Researcher: This site on PilZ, a type IV pilus assembly protein from Oleidesulfovibrio, mixes greasy side chains with charged ones across helix, strand and loop. How does a small helical binder cover the former without stranding the latter away from water?

The target sequence is MDDRRRRLRVPARYAVHLEYGGSRNRALTLDLSLRGALCIAHPPLPVGAACRFLLTLAEGYELSVDAEVVRAESDETALRFTAMSPETYAHLRNMVELLAGDADGVEAEETVPFQ

The starting minibinder, 74 residues long, is EFDEDELLQFLSKLLFLYNQGPKGSKKMERVIRRMRRRFRKNPREVRDFIEELRRRSKNPRIRRFFSLLAKSLE

The two are predicted to dock like this:
Amino acid sequence: MDDRRRRLRVPARYAVHLEYGGSRNRALTLDLSLRGALCIAHPPLPVGAACRFLLTLAEGYELSVDAEVVRAESDETALRFTAMSPETYAHLRNMVELLAGDADGVEAEETVPFQ
Amino acid sequence: EFDEDELLQFLSKLLFLYNQGPKGSKKMERVIRRMRRRFRKNPREVRDFIEELRRRSKNPRIRRFFSLLAKSLE
């Protein structure tokens, strides 16, 4: 049978920061895509809040993505990414490809070319 | 115990450093050394996981990264 014990595919968990109202708060991703992230955040951010999603990839380099809270229930905060630099997008895309094991579905997302 | 999520975190860092070219190479060596130490009881599982990711990737640059990484772990 083709069930090589691999149960549900689980996105990698990253310790990140959410910047809102002048404060940086720790959060943990539960999943990540090119369109957004689901995070555990304390306190959860209010729906509609504009925030900045920050992830340190390596010493001296931090991914920075503008985001908006689209759902907040319990300690879960769902973010929609609203803007990022082309360099940040390239790094995020590489990371998502690696995390998903196959990023074809992620690649099918339509993105507006940055000019 | 073999933690795939932890391994993916190492691989994310290595891919980022690989994309920085020569200026990232010393940091890559340190991260590889830490990864080998963390998974020293599971060397075959690490190699198999990297090879599976390589086979599934359709991006030539990422496939090359995994090929080079696998060779450095031999």

Modeller: Every structure and binding outcome here is a computed prediction, not a measurement. The starting design has no reliable placement on the target. Each round is compared with the baseline, meaning the best design so far.

Researcher: If the binder takes K13E, what do you anticipate for binding?

Modeller: A predicted improvement, so it becomes the baseline. The binder now settles into a definite pose, with E13, in its first helix, against target A58. The replacement reverses a charge, but no salt bridge to E13 appears, and that modest contact doesn't explain the gain.

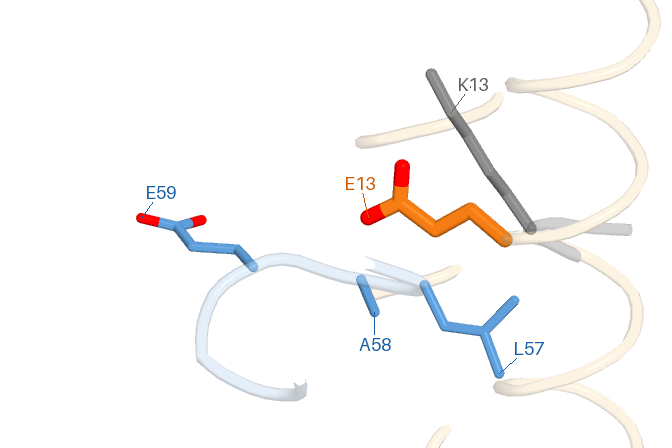
K13E near target L57, A58 and E59, with the old side chain gray, the new one orange and target residues blue. In every panel, a dashed line is a polar contact in that particular model; a bond that most other predictions lack is treated as absent in the text.

Researcher: Would you expect Q9F to loosen the binder's hold?

Modeller: Yes, the predicted hold is far looser, and the baseline stays. Q9, also in the first helix, rests against target Y14. With phenylalanine there, no dependable pose remains. Pairing two aromatic rings sounds attractive, but this spot may lack room for a rigid ring.

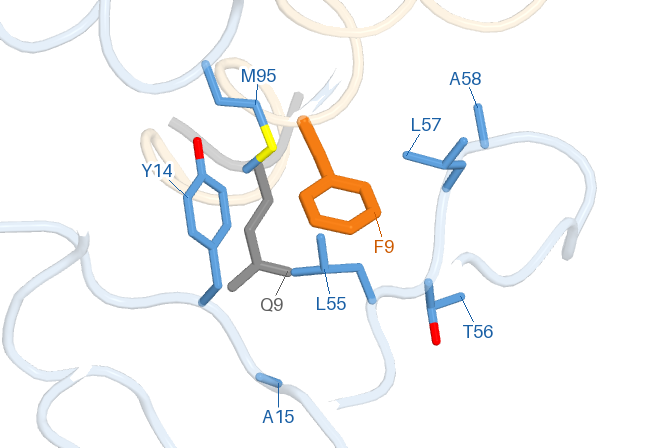
Q9F with target Y14, A15, L57, A58 and M95.

Researcher: Tell me if L15F+F16M compromises binding.

Modeller: Yes, severely in the prediction, so both are dropped. Binder L15 lies against target N94 and L98, while F16 nestles among target L57, A58, Y61 and H91. The variant has no credible pose. Either enlarging the leucine or losing the ring could be responsible.

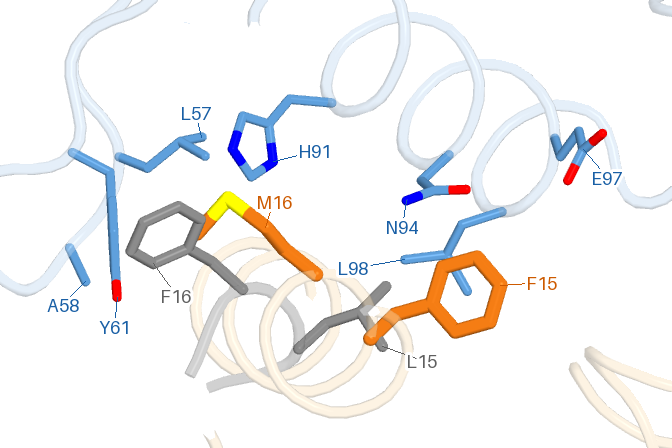
L15F+F16M with target L57, A58, Y61, H91, N94 and L98.

Researcher: What outcome do you anticipate from F66L?

Modeller: Better predicted binding, and we carry it forward. Position 66, in the binder's fourth helix, touches target L98 before and after, and binder I62 now reaches L98 too. The smaller side chain plausibly lets this helix sit more snugly while keeping the contact hydrophobic.

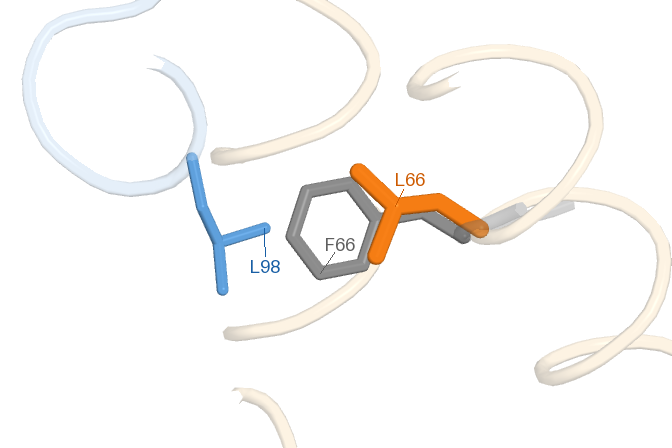
F66L beside target L98.

Researcher: Would E13A+F16A loosen the hold?

Modeller: Yes, the model has it loosening greatly, so the baseline stands. Binder E13 meets target A58, and F16 covers the patch from target L57 and A58 to Y61 and H91. With two alanines, the pose becomes uncertain. Methyl groups probably leave too little surface, though this round cannot divide the blame.

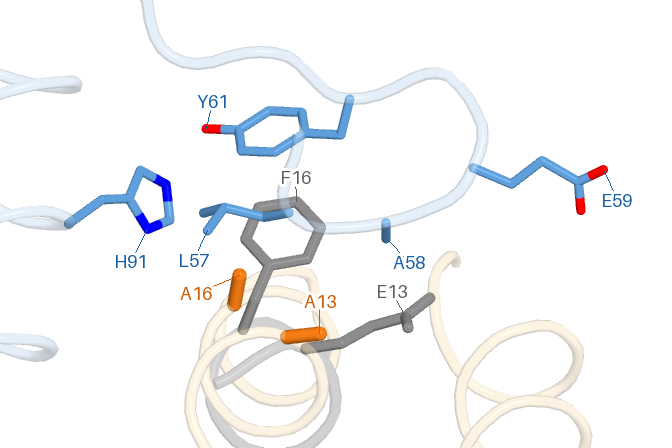
E13A+F16A with target L57, A58, E59, Y61 and H91.

Researcher: Does E13F compromise binding?

Modeller: Yes, predicted binding falls a long way, and we keep E13. Where glutamate touches only target A58, phenylalanine spreads over L57, A58, E59 and Y61, while binder F16 loses its contact with A58. The broader footprint brings no benefit, and the contacts alone don't account for so large a decline.

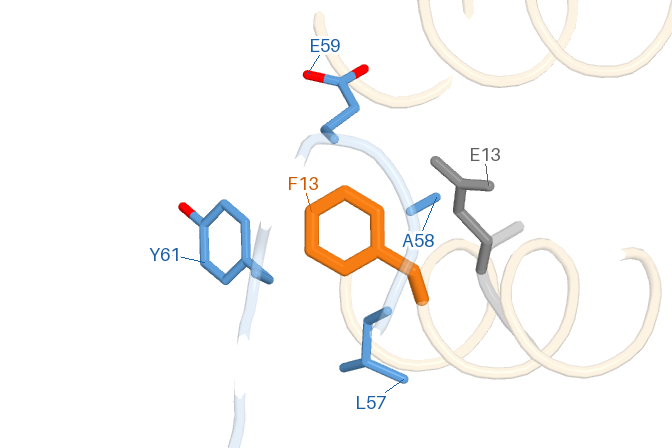
E13F with target L57, A58, E59 and Y61.

Researcher: And what would you anticipate with D5E?

Modeller: A predicted decline, so D5 stays. This residue, early in the binder's first helix, lies against target R13 whether it is aspartate or glutamate. The charge is the same and the chain is one methylene longer. Perhaps the shorter reach suits the arginine better, but the contacts show no difference.

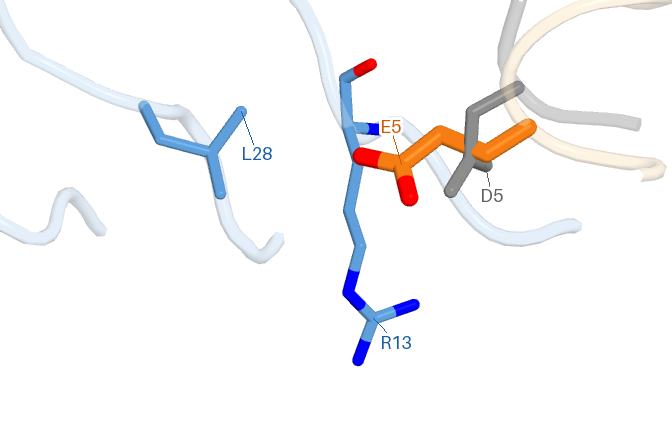
D5E with target R13 and L28.

Researcher: Would you expect E13Y to weaken the grip?

Modeller: No, the computed grip is about the same, and the baseline keeps E13. Tyrosine extends the contact from target A58 to L57, E59 and Y61. Binder D5 gains a salt bridge with target R13. Binder Q9 leaves target Y14 for L57 and forms a backbone hydrogen bond with A58, while binder F16 loses L57 and A58. These gains and losses may cancel. Since phenylalanine fares so much worse, I infer that a polar tip helps at position 13, although lysine shows that not just any will do.

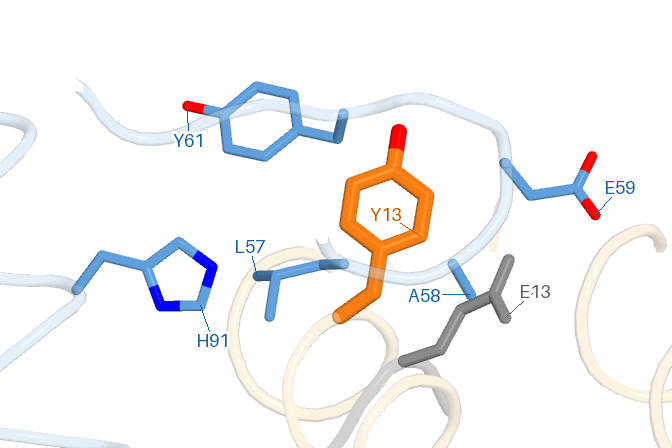
E13Y with target L57, A58, E59, Y61 and H91.

Researcher: Tell me whether L11M+N59Q harms binding.

Modeller: No, predicted binding is intact, but with no gain neither is kept. Binder position 11, in the first helix, only grazes target L98 either way. In a binder loop, N59 hydrogen-bonds to target E97, whereas Q59 merely rests against it, and binder I62 loses touch with E97. That hydrogen bond seems dispensable here, unless the methionine compensates.

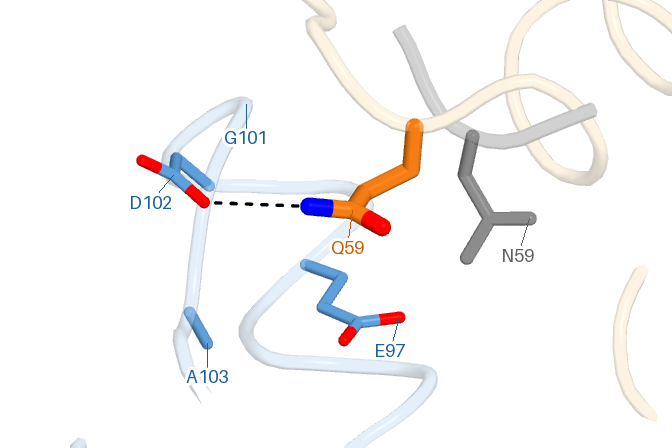
N59Q with target E97, G101, D102 and A103.

Researcher: If we make S12V+K41R, what do you anticipate?

Modeller: An improvement in the prediction, and both enter the baseline. Binder S12, in the first helix, lies against target Y14 and hydrogen-bonds to it. Valine gives up that bond but touches both Y14 and M95, a greasy surface suited to its branched hydrocarbon. Binder position 41, in a loop, has no lasting target contact with either residue. Valine is the likelier cause, but the two aren't separated.

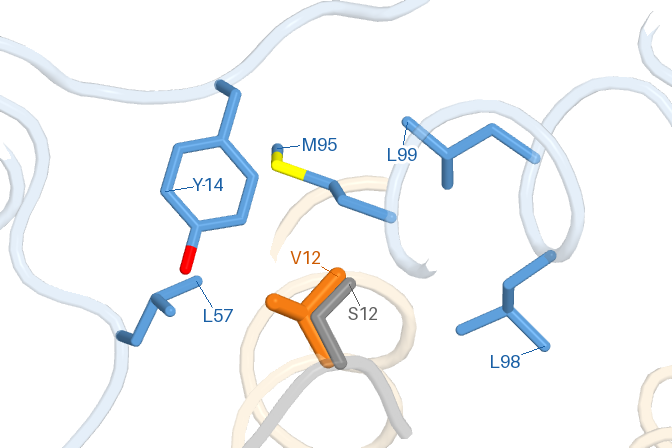
S12V with target Y14, L57, M95, L98 and L99.

Researcher: Would L8D+N19S loosen the hold?

Modeller: No, it is predicted to tighten, and we keep both. In the binder's first helix, position 8 lies against target L99 as leucine and as aspartate, while position 19 goes from brushing target N94 to brushing H91. Binder V12 now reaches L99 as well. A charged residue beside a leucine is no obvious advantage, so a small shift of the helix may be what helps. Neither replacement can claim the credit alone.

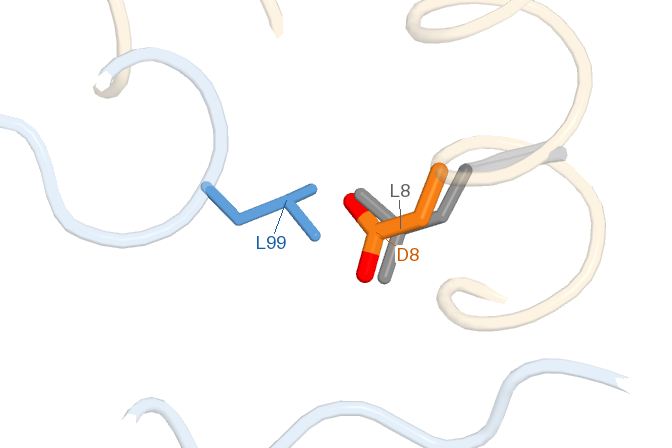
L8D beside target L99.

Researcher: Does F16A by itself compromise binding?

Modeller: Yes, modelled binding is far weaker, so F16 stays. The ring spans target L57, A58, Y61 and H91, but alanine reaches only L57. Binder L17 picks up A58, and binder R56, in the third helix, loses its hydrogen bond to the backbone of target L99. With no second replacement to share the blame, this suggests the ring anchors the interface.

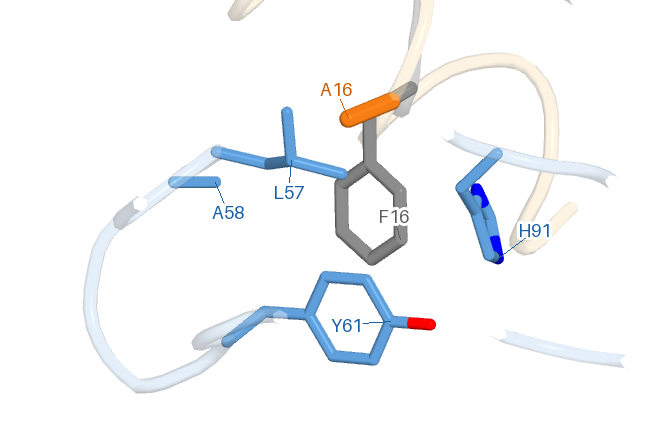
F16A with target L57, A58, Y61 and H91.

Researcher: What would you anticipate from E1S?

Modeller: Essentially no predicted change, and the baseline remains. Neither residue at the binder's first position keeps any contact with the target. The hydrogen bond from binder R56 to the target L99 backbone disappears here too, at no evident cost, which suggests it is not essential.

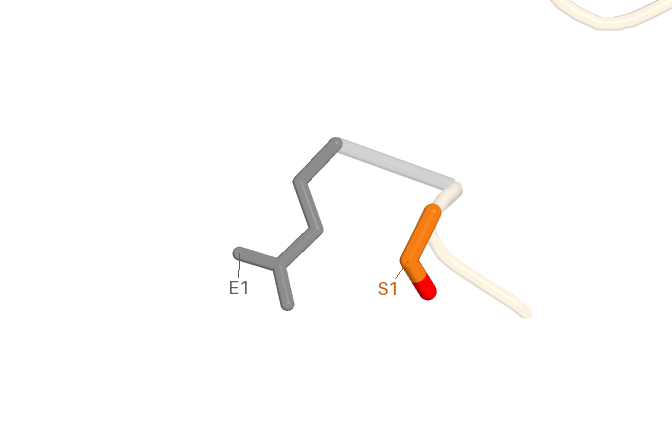
E1S, with the old binder laid onto the new pose and no target residue close enough to draw.

Researcher: Would you expect F16N to slacken the hold?

Modeller: Yes, drastically by the model's account, so it is set aside. Binder F16 fits against target L57, A58, Y61 and H91, and with asparagine the binder finds no convincing pose. A small polar amide is probably a poor substitute for a broad ring on this largely nonpolar patch.

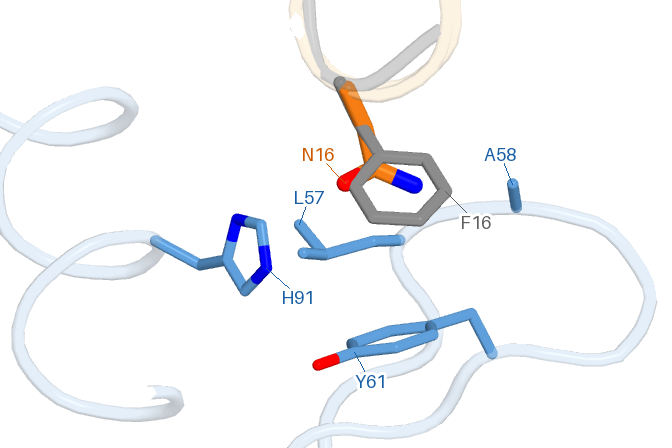
F16N, laid onto the earlier design's pose, with target L57, A58, Y61 and H91.

Researcher: Tell me if F16Y compromises binding.

Modeller: No, predicted binding holds about level, and the baseline retains F16. Tyrosine meets the same target residues, L57, A58, Y61 and H91. Set beside the other replacements at this position, that points to the aromatic ring as the useful feature, with the added hydroxyl tolerated.

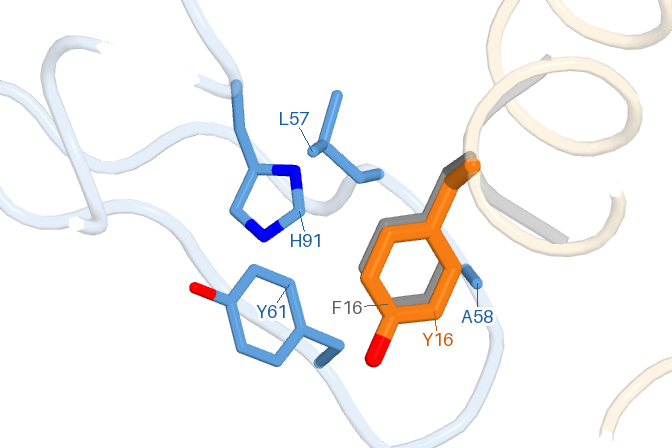
F16Y with target L57, A58, Y61 and H91.

Researcher: What outcome would you anticipate for Q20N+L66K?

Modeller: A large predicted decline, and neither is kept. Binder position 20, in the first helix, just skims target H91 before and after. Binder L66 sits against target L98, but lysine hardly reaches it, and the bond from binder R56 to the target L99 backbone goes. I suspect the charge introduced at a hydrophobic contact, though Q20N may contribute.

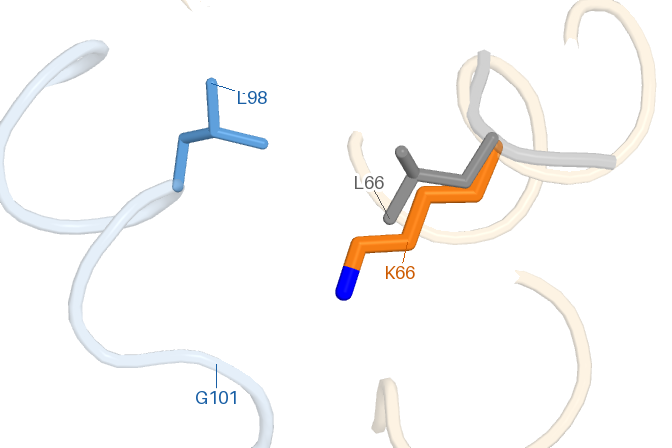
L66K with target L98 and G101.

Researcher: Would I62Y loosen the hold?

Modeller: Yes, it loosens in the prediction, so I62 stays. That isoleucine, in the binder's fourth helix, lies against target E97 and L98. Tyrosine keeps both, adds N94, and hydrogen-bonds to N94 and E97. Binder L53 and F65 also reach target L98, and binder R61 bonds to target N94. However, binder K58 loses its backbone hydrogen bond with target G101 and its salt bridge with D102, and binder N59 loses its bond to target E97. The larger ring seems to displace that binder loop, costing more than it gains.

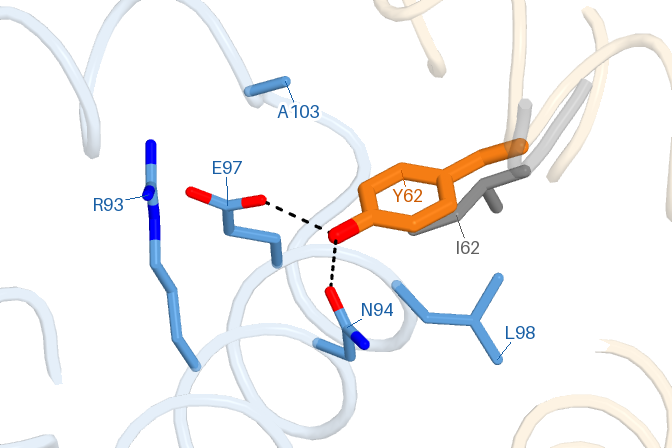
I62Y with target R93, N94, E97, L98 and A103.

Researcher: Which design comes out best overall?

Modeller: The one carrying L8D+S12V+K13E+N19S+K41R+F66L. It has a confidently modelled interface and is predicted to bind far better than the start.

Its sequence is EFDEDELDQFLVELLFLYSQGPKGSKKMERVIRRMRRRFRRNPREVRDFIEELRRRSKNPRIRRFLSLLAKSLE

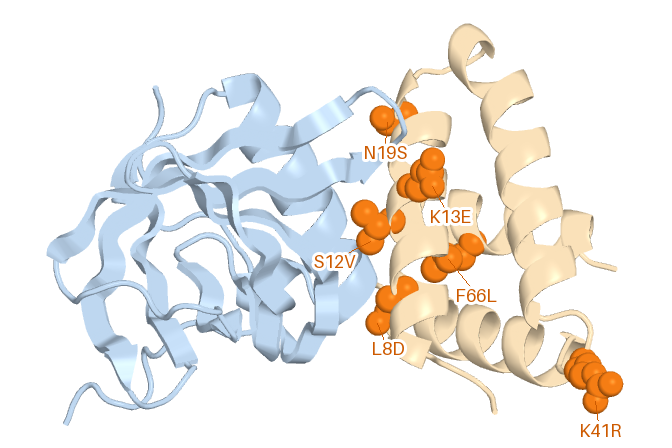
The whole final complex, with the target pale blue, the binder pale orange and side chains that differ from the start as orange spheres.

Researcher: So what does this target want from a binder?

Modeller: The predictions favor an aromatic ring, phenylalanine or tyrosine, at binder position 16, against target L57, A58, Y61 and H91. They also favor moderately sized aliphatic residues along the target's helix: binder V12 against M95, L99 and the neighbouring strand's Y14, L15 against N94 and L98, and I62 and L66 against L98. The evidence for V12 and L15 comes only from paired replacements.

Polar residues complete the favored interface. Binder D5 meets target R13, D8 meets L99, Q9 meets Y14 and E13 meets A58, with tyrosine an acceptable alternative at 13. Binder K58 holds the target loop at G101 and D102, while the hydrogen bonds from binder R56 and N59 appear less important.

The predictions argue against removing the ring at 16, lengthening D5, or placing phenylalanine at 9, phenylalanine or lysine at 13, tyrosine at 62, and probably lysine at 66. Extra bulk and extra contacts are no assurance of better predicted binding here, so judge each side chain by how it fits and what it does to its neighbours.